# Reading an Antibody Interface on a Phage Portal Protein

The target is the phage portal protein from Burkholderia, and the binder is an antibody Fv made of VH and VL, each numbered sequentially along its own chain.

Target sequence: MSAAACILYSDVPERLLVSAIRHRDGVTEADLIAFDECPFSGEITETEHGTQIAFPWPRNRTMRHAIGDWLTHHGINFAVVM

Starting design: VH: EVQLEQSGAELMKPGASVKISCKATGYVSTFQHIEWIKQRPGHSLEWIGEIVIETGYTYYNEKVKGKVTFTADASSNTAYMQLSSLTSEDSAVYYCARRLDLTYYWGQGTTLTVSS VL: DIELTQSPATLSVTPGDSVSLSCRASQSIDIKLHWYQQKSHESPRLLIKYANKLESGIPSRFSGSGSGTDFTLSINSVETEDFGVYFCQQVNEKPLTFGGGTKLDIK

Backbone model:
Amino acid sequence: MSAAACILYSDVPERLLVSAIRHRDGVTEADLIAFDECPFSGEITETEHGTQIAFPWPRNRTMRHAIGDWLTHHGINFAVVM
Amino acid sequence: EVQLEQSGAELMKPGASVKISCKATGYVSTFQHIEWIKQRPGHSLEWIGEIVIETGYTYYNEKVKGKVTFTADASSNTAYMQLSSLTSEDSAVYYCARRLDLTYYWGQGTTLTVSS
Amino acid sequence: DIELTQSPATLSVTPGDSVSLSCRASQSIDIKLHWYQQKSHESPRLLIKYANKLESGIPSRFSGSGSGTDFTLSINSVETEDFGVYFCQQVNEKPLTFGGGTKLDIK
């Protein structure tokens, strides 16, 4: 089970959405969104609580801090789901 | 100031492999997404894909799958593109580019000539 | 993949003329379109970003408009330094794609 850092789409500042680029993962066919200067693309999913974005929360501490720091820098609240 | 410095022109034979470099210099605030673009003479620009220097994350245009491999060296702020099994269709100018602060910076281009 | 269709392919004008270049997307890309100028043997030069935002250092005679699928680059009073090829690029989804270009020639 891979961990993820989950956010609400509605919590993303509009300035980040202006430059965001969508794409589909070539293997999983997941619906992805890439933000400027973000280390990873996030997976967009529709849930009963609205649209969410799930980023990788890797075991590698440096990579984990990279995504955590990016989210914190932009003031985006996130929950880690194990 | 942000600059992208690419390696020099290459003259190669069919079937060979080549590695083109793109060194990013200047102010860097976060993660660097280096994009690669191909332009054959008299043709438009073709987006090849991208790499994040610091994480090694890559995305390839499906059209170039199996032809192109991206790598990076975070300590030298350098991205690399390797082209394999060269043919005359690979003869082109290859650009690296970088988005930063909602603007777009281009390298000077690397000319690859593949001739028999 | 999102296809961008530029028209006309070639446009011949006299310095001082005003011109409009078209770029049409195969599906909506909102405002996520860039315009570039490319002169012979040079890297592309960013002119307009996100449909209508002029890049720093670009003369104000250049402007962009449009959203969705139909976009226009306008050059008010063309100068001799403006001749070259103009490309649009969509940045809405990967793979990023470019139009075929419009060549602006002196008449």

The structures and the changes in binding alike are computed by a model that scores predicted interfaces; none of them is measured.

## CDR-H1, CDR-H3 and the VL loops

Q: Step 1 takes the starting design and makes p.Phe31Leu (CDR-H1)/p.Leu102Tyr (CDR-H3) in VH with p.Tyr50Asn (CDR-L2)/p.Leu96Arg (CDR-L3) in VL. What happens?

A: Predicted affinity falls sharply, and the start remains the current lead. There, VH Phe31 lies against target Glu37, Pro39 and Ala66, VL Tyr50 against Val18 and Ser19, and VL Leu96 against Ile21, while VH Leu102 only grazes Ser19 and Asp36. The model cannot place the variant reliably, so its new contacts are unknown. One plausible factor is Arg96, which would set a charge against greasy Ile21.

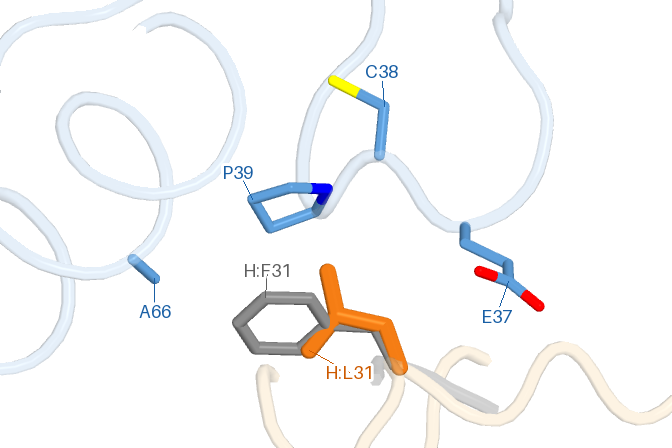
VH p.Phe31Leu near target Glu37, Cys38, Pro39 and Ala66, with the old side chain gray, the new one orange and the target blue; the variant is laid onto the earlier design's pose. Only one of the repeated predictions is pictured each time, with dashes for its possible hydrogen bonds; the description keeps to bonds found in a majority of the models.

Q: Step 2 tries p.Ser29Met (CDR-H1)/p.Leu102Ile (CDR-H3) in VH with p.Tyr50Phe (CDR-L2) in VL. How much do these modest-looking substitutions matter?

A: They are predicted to be very harmful together, and the current lead stays. Yet VL Phe50 still covers target Val18 and Ser19, as Tyr50 did, and the backbone of VH Ile102 gains a hydrogen bond to Asp36. VH Met29 loses only Ser29's slight touch on Glu37. The contacts do not explain so large a drop.

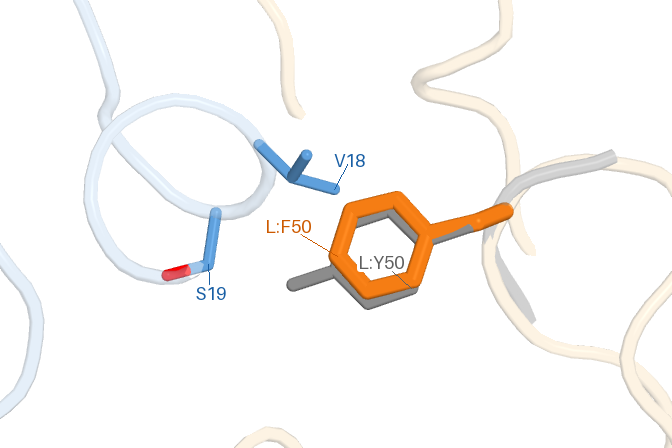
VL p.Tyr50Phe beside target Val18 and Ser19.

Q: Step 3 combines p.Thr30Glu (CDR-H1)/p.Thr55Ala/p.Tyr59Arg (both CDR-H2) in VH with p.Val91Ile (CDR-L3) in VL. Does the interface tolerate them?

A: Predicted affinity decreases by a wide margin, so nothing is carried forward. In the current lead, VH Tyr59 rests on target His23 and VH Thr55 on Met63; VL Val91 grazes Ala20 and Ile21, and VH Thr30 has no lasting contact. The variant's pose is too uncertain to read. Losing Tyr59's aromatic ring beside His23 may be part of the cost.

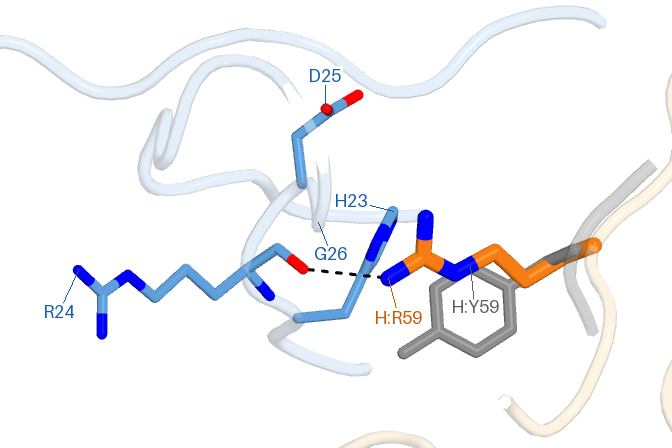
VH p.Tyr59Arg near target His23, Arg24, Asp25 and Gly26.

## CDR-H1 and CDR-H3 around Asp36 and Glu37

Q: Step 4 makes three VH substitutions, p.Phe31Tyr (CDR-H1)/p.Arg99Trp/p.Leu100Ser (both CDR-H3). What is the result?

A: Predicted affinity falls, though less drastically than in the steps above, and the current lead is unchanged. VH Tyr31 keeps target Pro39 and Ala66 but gives up Glu37. VH Arg99 had formed a salt bridge with Asp36; Trp99 offers only a hydrogen bond. Position 100 brushes Glu37 either way. The lost charge pairing is a likely contributor, since Trp carries no positive charge.

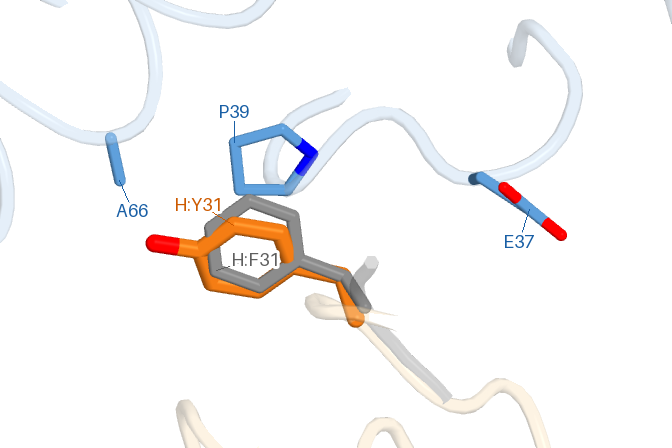
VH p.Phe31Tyr near target Glu37, Pro39 and Ala66.

Q: Step 5 changes one residue, p.His33Tyr in CDR-H1 of VH. What does it do alone?

A: It is predicted to be harmful, and His33 stays in the current lead. The contacts give no reason: the side chain of residue 33 hydrogen-bonds to the backbone of target Cys38 before and after, and VH Arg99 even gains contact with Ile21.

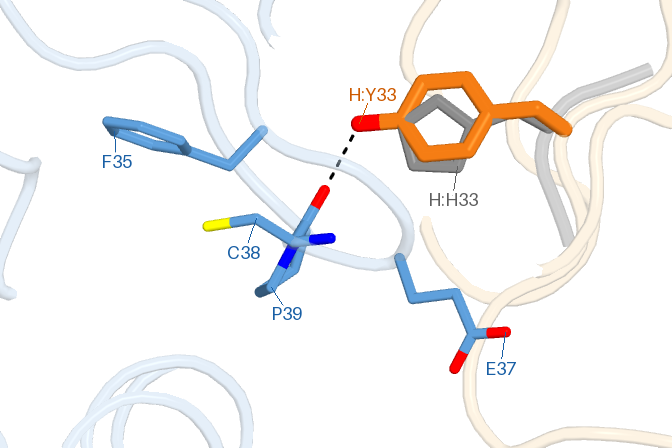
VH p.His33Tyr near target Phe35, Glu37, Cys38 and Pro39.

Q: Step 6 is also a single substitution, p.Leu100Lys in CDR-H3 of VH. Which way does it go?

A: Predicted affinity rises, and Lys100 joins the current lead. The residue itself still touches target Glu37 only lightly. Around it, VH Ser29 gains a hydrogen bond to Glu37, and VH Asp101 no longer crowds that acid with like charge. A positive side chain probably suits this acidic spot better than a greasy one.

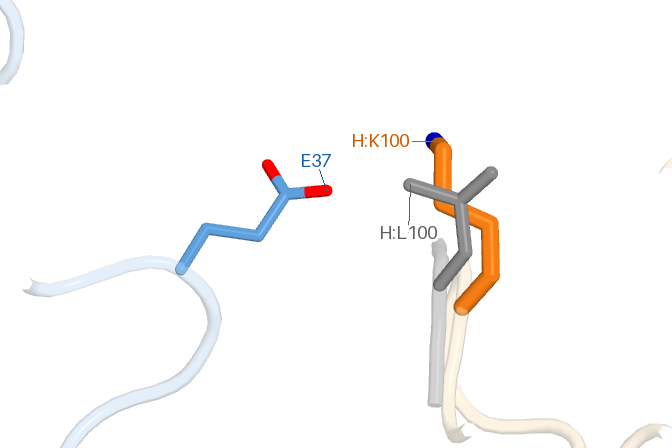
VH p.Leu100Lys beside target Glu37.

## CDR-H2 and CDR-L3

Q: Step 7 adds p.Thr55Asn (CDR-H2) in VH and p.Asp30Glu (CDR-L1)/p.Asn92Tyr/p.Glu93Ile (both CDR-L3) in VL. What do the four do together?

A: Together they are predicted to be helpful, and all four enter the current lead. VH Thr55 had touched target Pro39 and Met63; the side chain of Asn55 hydrogen-bonds to the backbone of Pro39. VL Tyr92 keeps the backbone-to-backbone hydrogen bond with Arg22, VL Ile93 still lies on Arg22, and VL residue 30 has no steady contact before or after. VH Arg99 also reaches Ile21, while VH His33 loses its bond to Cys38. Removing an acid at 93 and gaining the Asn55 bond may both help, but the step cannot separate them.

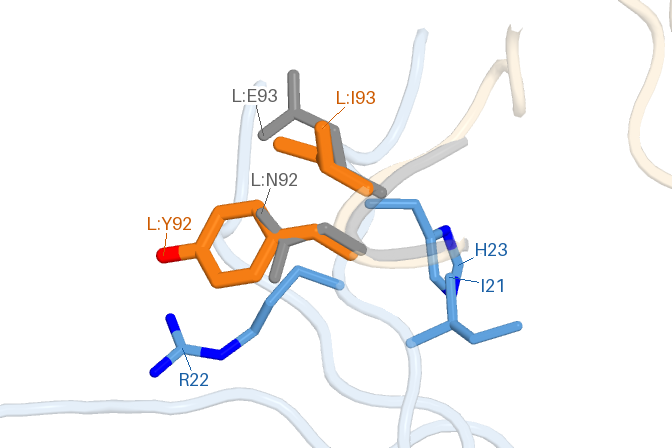
VL p.Asn92Tyr/p.Glu93Ile near target Ile21, Arg22 and His23.

Q: Step 8 tests p.Ser29His (CDR-H1) in VH with p.Lys32Tyr (CDR-L1)/p.Tyr92Asp/p.Lys94Met (both CDR-L3) in VL. How does this set fare?

A: Predicted affinity drops steeply, and the current lead holds. In it, VL Lys32 hydrogen-bonds through its side chain to the backbones of target Leu17 and Ala20. VL Lys94 covers Ile21 and His23, and it and Tyr92 pair with Arg22 backbone to backbone. VH Ser29 hydrogen-bonds to Glu37. The variant has no dependable pose, so which of these survive is unknown. Losing the amine of Lys32 is one possible cost.

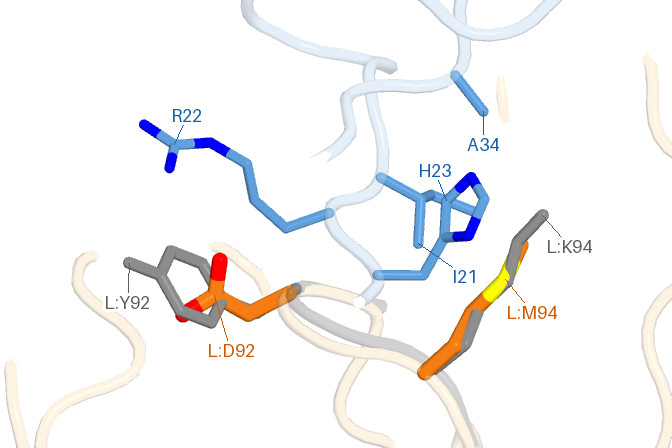
VL p.Lys94Met/p.Tyr92Asp near target Ile21, Arg22, His23 and Ala34, with the variant laid onto the earlier design's pose.

Q: Step 9 isolates p.Ser29Asn in CDR-H1 of VH. What is Ser29 worth?

A: The substitution is predicted to be harmless: affinity stays about level, and Ser29 is kept. Its hydrogen bond to target Glu37 disappears and Asn29 finds no steady replacement, so that bond probably contributes little in the model.

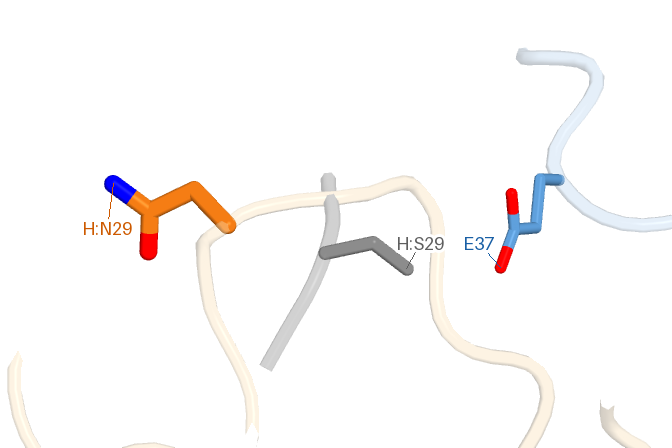
VH p.Ser29Asn beside target Glu37.

Q: Step 10 brings in larger side chains, with p.Ser29Thr (CDR-H1)/p.Asn55Tyr (CDR-H2)/p.Arg99Trp (CDR-H3) in VH and p.Tyr92Trp (CDR-L3) in VL. Does bulk pay?

A: Not here: predicted affinity falls a long way, and the current lead stands. VH Trp99 merely skims target Asp36, where Arg99 had a salt bridge as well as contact with Ile21. VH Tyr55 trades the Pro39 backbone bond for Met63, and VH Thr29 loses Glu37, as does Phe31. VL Trp92 keeps its backbone pairing, and VH His33 regains its bond to Cys38. Loss of the positive charge facing Asp36 is a reasonable suspect, as in step 4.

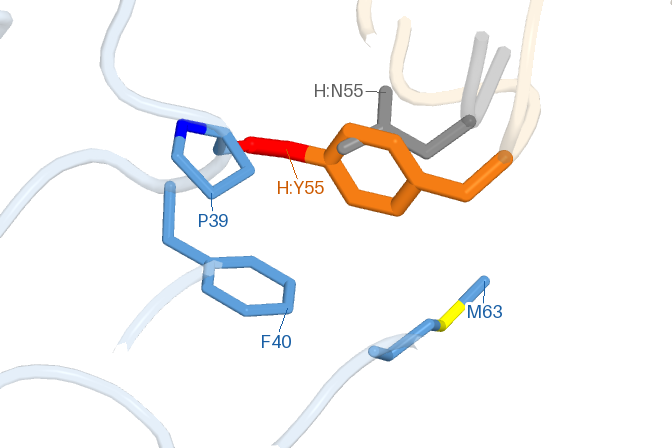
VH p.Asn55Tyr near target Pro39, Phe40 and Met63.

Q: Step 11 stays in CDR-L3 of VL with p.Tyr92Asp/p.Ile93Gly/p.Leu96Val. What do smaller side chains do at 93 and 96?

A: This trio is predicted to be severely harmful, so the current lead is untouched. VL Gly93 and Val96 make only faint contact where Ile93 lay on target Arg22 and Leu96 on Ile21. VL Asp92 retains the backbone pairing. Elsewhere, VH Arg99 leaves Ile21, VL Tyr50 leaves Ser19, and VH Asp101 gains a backbone hydrogen bond to Asp36 but sits near its like charge. Reduced side-chain size probably weakens this patch.

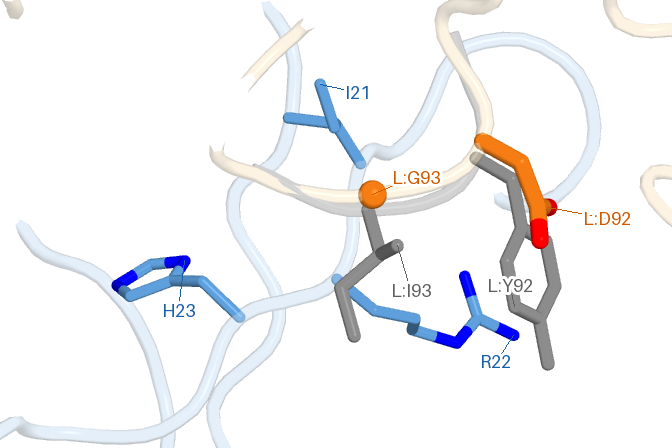
VL p.Tyr92Asp/p.Ile93Gly near target Ile21, Arg22 and His23.

## CDR-H1 and CDR-H2 along the Phe35 to Phe40 loop

Q: Step 12 returns to p.His33Tyr (CDR-H1), now with p.Val52Ile/p.Tyr57Ile (both CDR-H2), all in VH. Does the company change the result?

A: Predicted affinity increases, and all three substitutions enter the current lead. VH His33 had only grazed target Phe35 and Cys38; the side chain of Tyr33 hydrogen-bonds to the Cys38 backbone. VH Ile52 adds a light touch on Cys38 and Pro39, and Ile57 keeps Tyr57's contact with Phe40. The restored bond may help, but Tyr33 alone was unfavorable in step 5, so the benefit could depend on its partners or on the earlier changes.

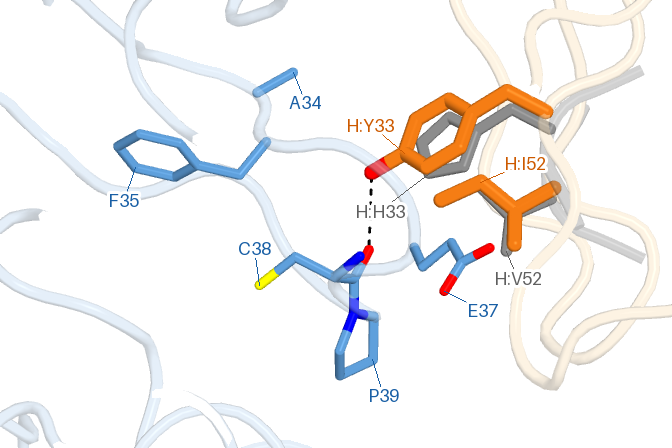
VH p.His33Tyr/p.Val52Ile near target Ala34, Phe35, Glu37, Cys38 and Pro39.

Q: Step 13 makes p.Ser29Tyr/p.Phe31Ala/p.Tyr33Gln (all CDR-H1) in VH with p.Lys32Arg (CDR-L1) in VL. Can new polar contacts stand in for the old ones?

A: Predicted affinity decreases, and the current lead remains. New bonds do form: VH Gln33 reaches the backbones of target Phe35 and Glu37, VH Ala31 pairs with Glu37 backbone to backbone, and VL Arg32 bonds to the backbones of Leu17 and Val18. But VH Tyr29 swings from Glu37 to graze Asp69 and His73, Ala31 no longer meets Ala66, and the bonds to Cys38 and Ala20 go. The small Ala31 likely fills less space than Phe31.

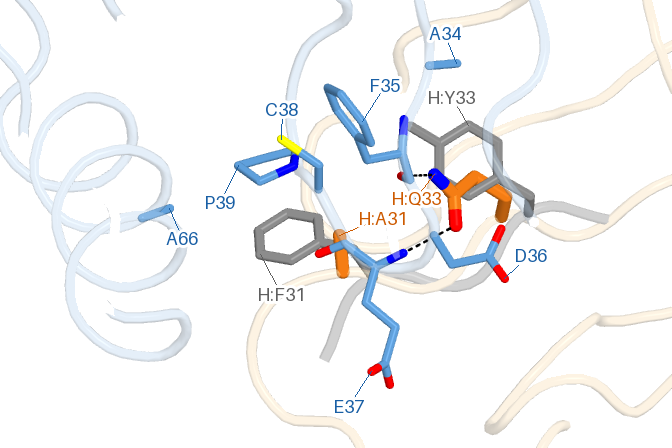
VH p.Phe31Ala/p.Tyr33Gln near target Ala34, Phe35, Asp36, Glu37, Cys38, Pro39 and Ala66.

Q: Step 14 combines p.Phe31Asn (CDR-H1) in VH with p.Tyr50Glu (CDR-L2)/p.Ile93Val/p.Leu96Ile (both CDR-L3) in VL. What is the verdict?

A: The set is predicted to be harmful, and none of it is kept. VH Asn31 bonds to the Glu37 backbone and touches Cys38 and Pro39, but leaves target Ala66. VL Glu50 only skims Val18 and loses Ser19, whereas Val93 and Ile96 keep their predecessors' contacts. VH Arg98 even gains a salt bridge with Glu37, Asp101 a backbone bond to Asp36, and Leu102 contact with Ile21. An acid is probably a poor match for Val18.

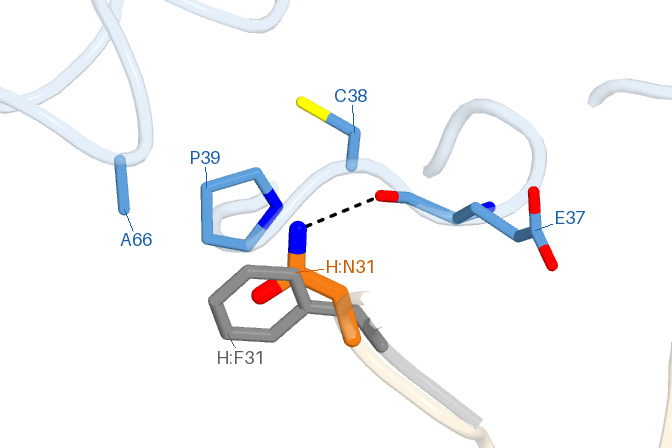
VH p.Phe31Asn near target Glu37, Cys38, Pro39 and Ala66.

Q: Step 15 tries p.Tyr33Leu (CDR-H1)/p.Ile52Thr/p.Tyr59Glu (both CDR-H2) in VH with p.Tyr50Arg (CDR-L2) in VL. What follows?

A: Predicted affinity falls heavily, and the current lead stays. VH Leu33 and Thr52 have no steady contact, Glu59 merely grazes target His23, and VL Arg50 holds Val18 but not Ser19. VH Phe31 also leaves Glu37, while Asp101 gains a backbone bond to Asp36 beside its like charge. Leu33 cannot replace Tyr33's side-chain hydrogen bond, which may account for part of the loss.

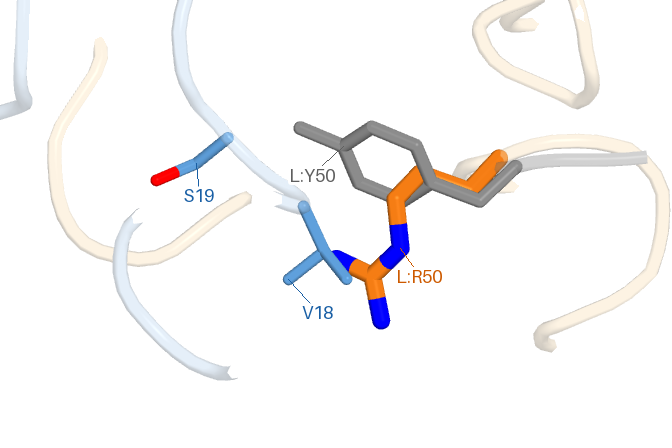
VL p.Tyr50Arg beside target Val18 and Ser19.

## The whole interface

The overall best is the lead set in step 12, with predicted affinity far above the start. It carries p.His33Tyr/p.Val52Ile/p.Thr55Asn/p.Tyr57Ile/p.Leu100Lys in VH and p.Asp30Glu/p.Asn92Tyr/p.Glu93Ile in VL.

Final design: VH: EVQLEQSGAELMKPGASVKISCKATGYVSTFQYIEWIKQRPGHSLEWIGEIIIENGITYYNEKVKGKVTFTADASSNTAYMQLSSLTSEDSAVYYCARRKDLTYYWGQGTTLTVSS VL: DIELTQSPATLSVTPGDSVSLSCRASQSIEIKLHWYQQKSHESPRLLIKYANKLESGIPSRFSGSGSGTDFTLSINSVETEDFGVYFCQQVYIKPLTFGGGTKLDIK

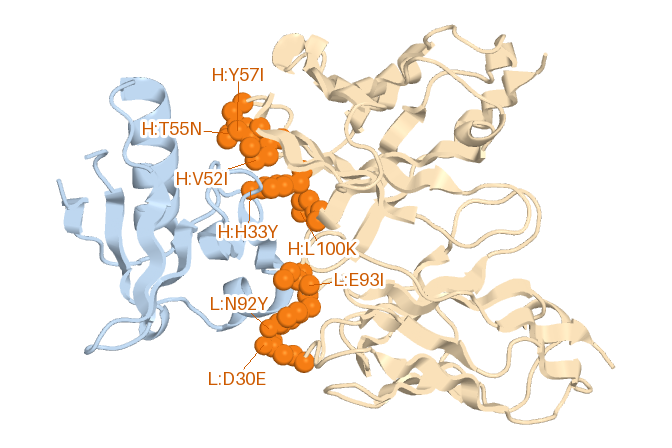
The whole final complex, with the target pale blue, the binder pale orange and the side chains that differ from the start shown as orange spheres.

## What this target wants from a binder

The predictions favor a positive side chain in CDR-H3 facing the target's acids. VH Lys100 near Glu37 is the clearest lesson, because it was tested alone. VH Arg99 pairs with Asp36, and both sets that replaced it with Trp did worse.

They also favor aromatic residues at VH Phe31, against Glu37, Pro39 and Ala66, at VH Tyr59 on His23, and at VL Tyr50 on Val18 and Ser19. Every set altering these lost ground, though always alongside other changes. At VL 96, Leu on Ile21 is the safest choice seen; Arg, Val and Ile all came in weaker sets. Ile at VL 93 arrived in a favorable set.

Side chains that hydrogen-bond to the target's backbone look useful at VL Lys32 and VH Asn55. VH Tyr33 does so too, but its value seems to depend on context. VH 29 tolerates Asn, and the backbone pairing of VL 92 persists with several side chains.

What to avoid, as far as these grouped tests can say, is charge against Ile21 or Val18, shrinking the side chains at VL 93 and 96, and giving up the positive charge that faces Asp36.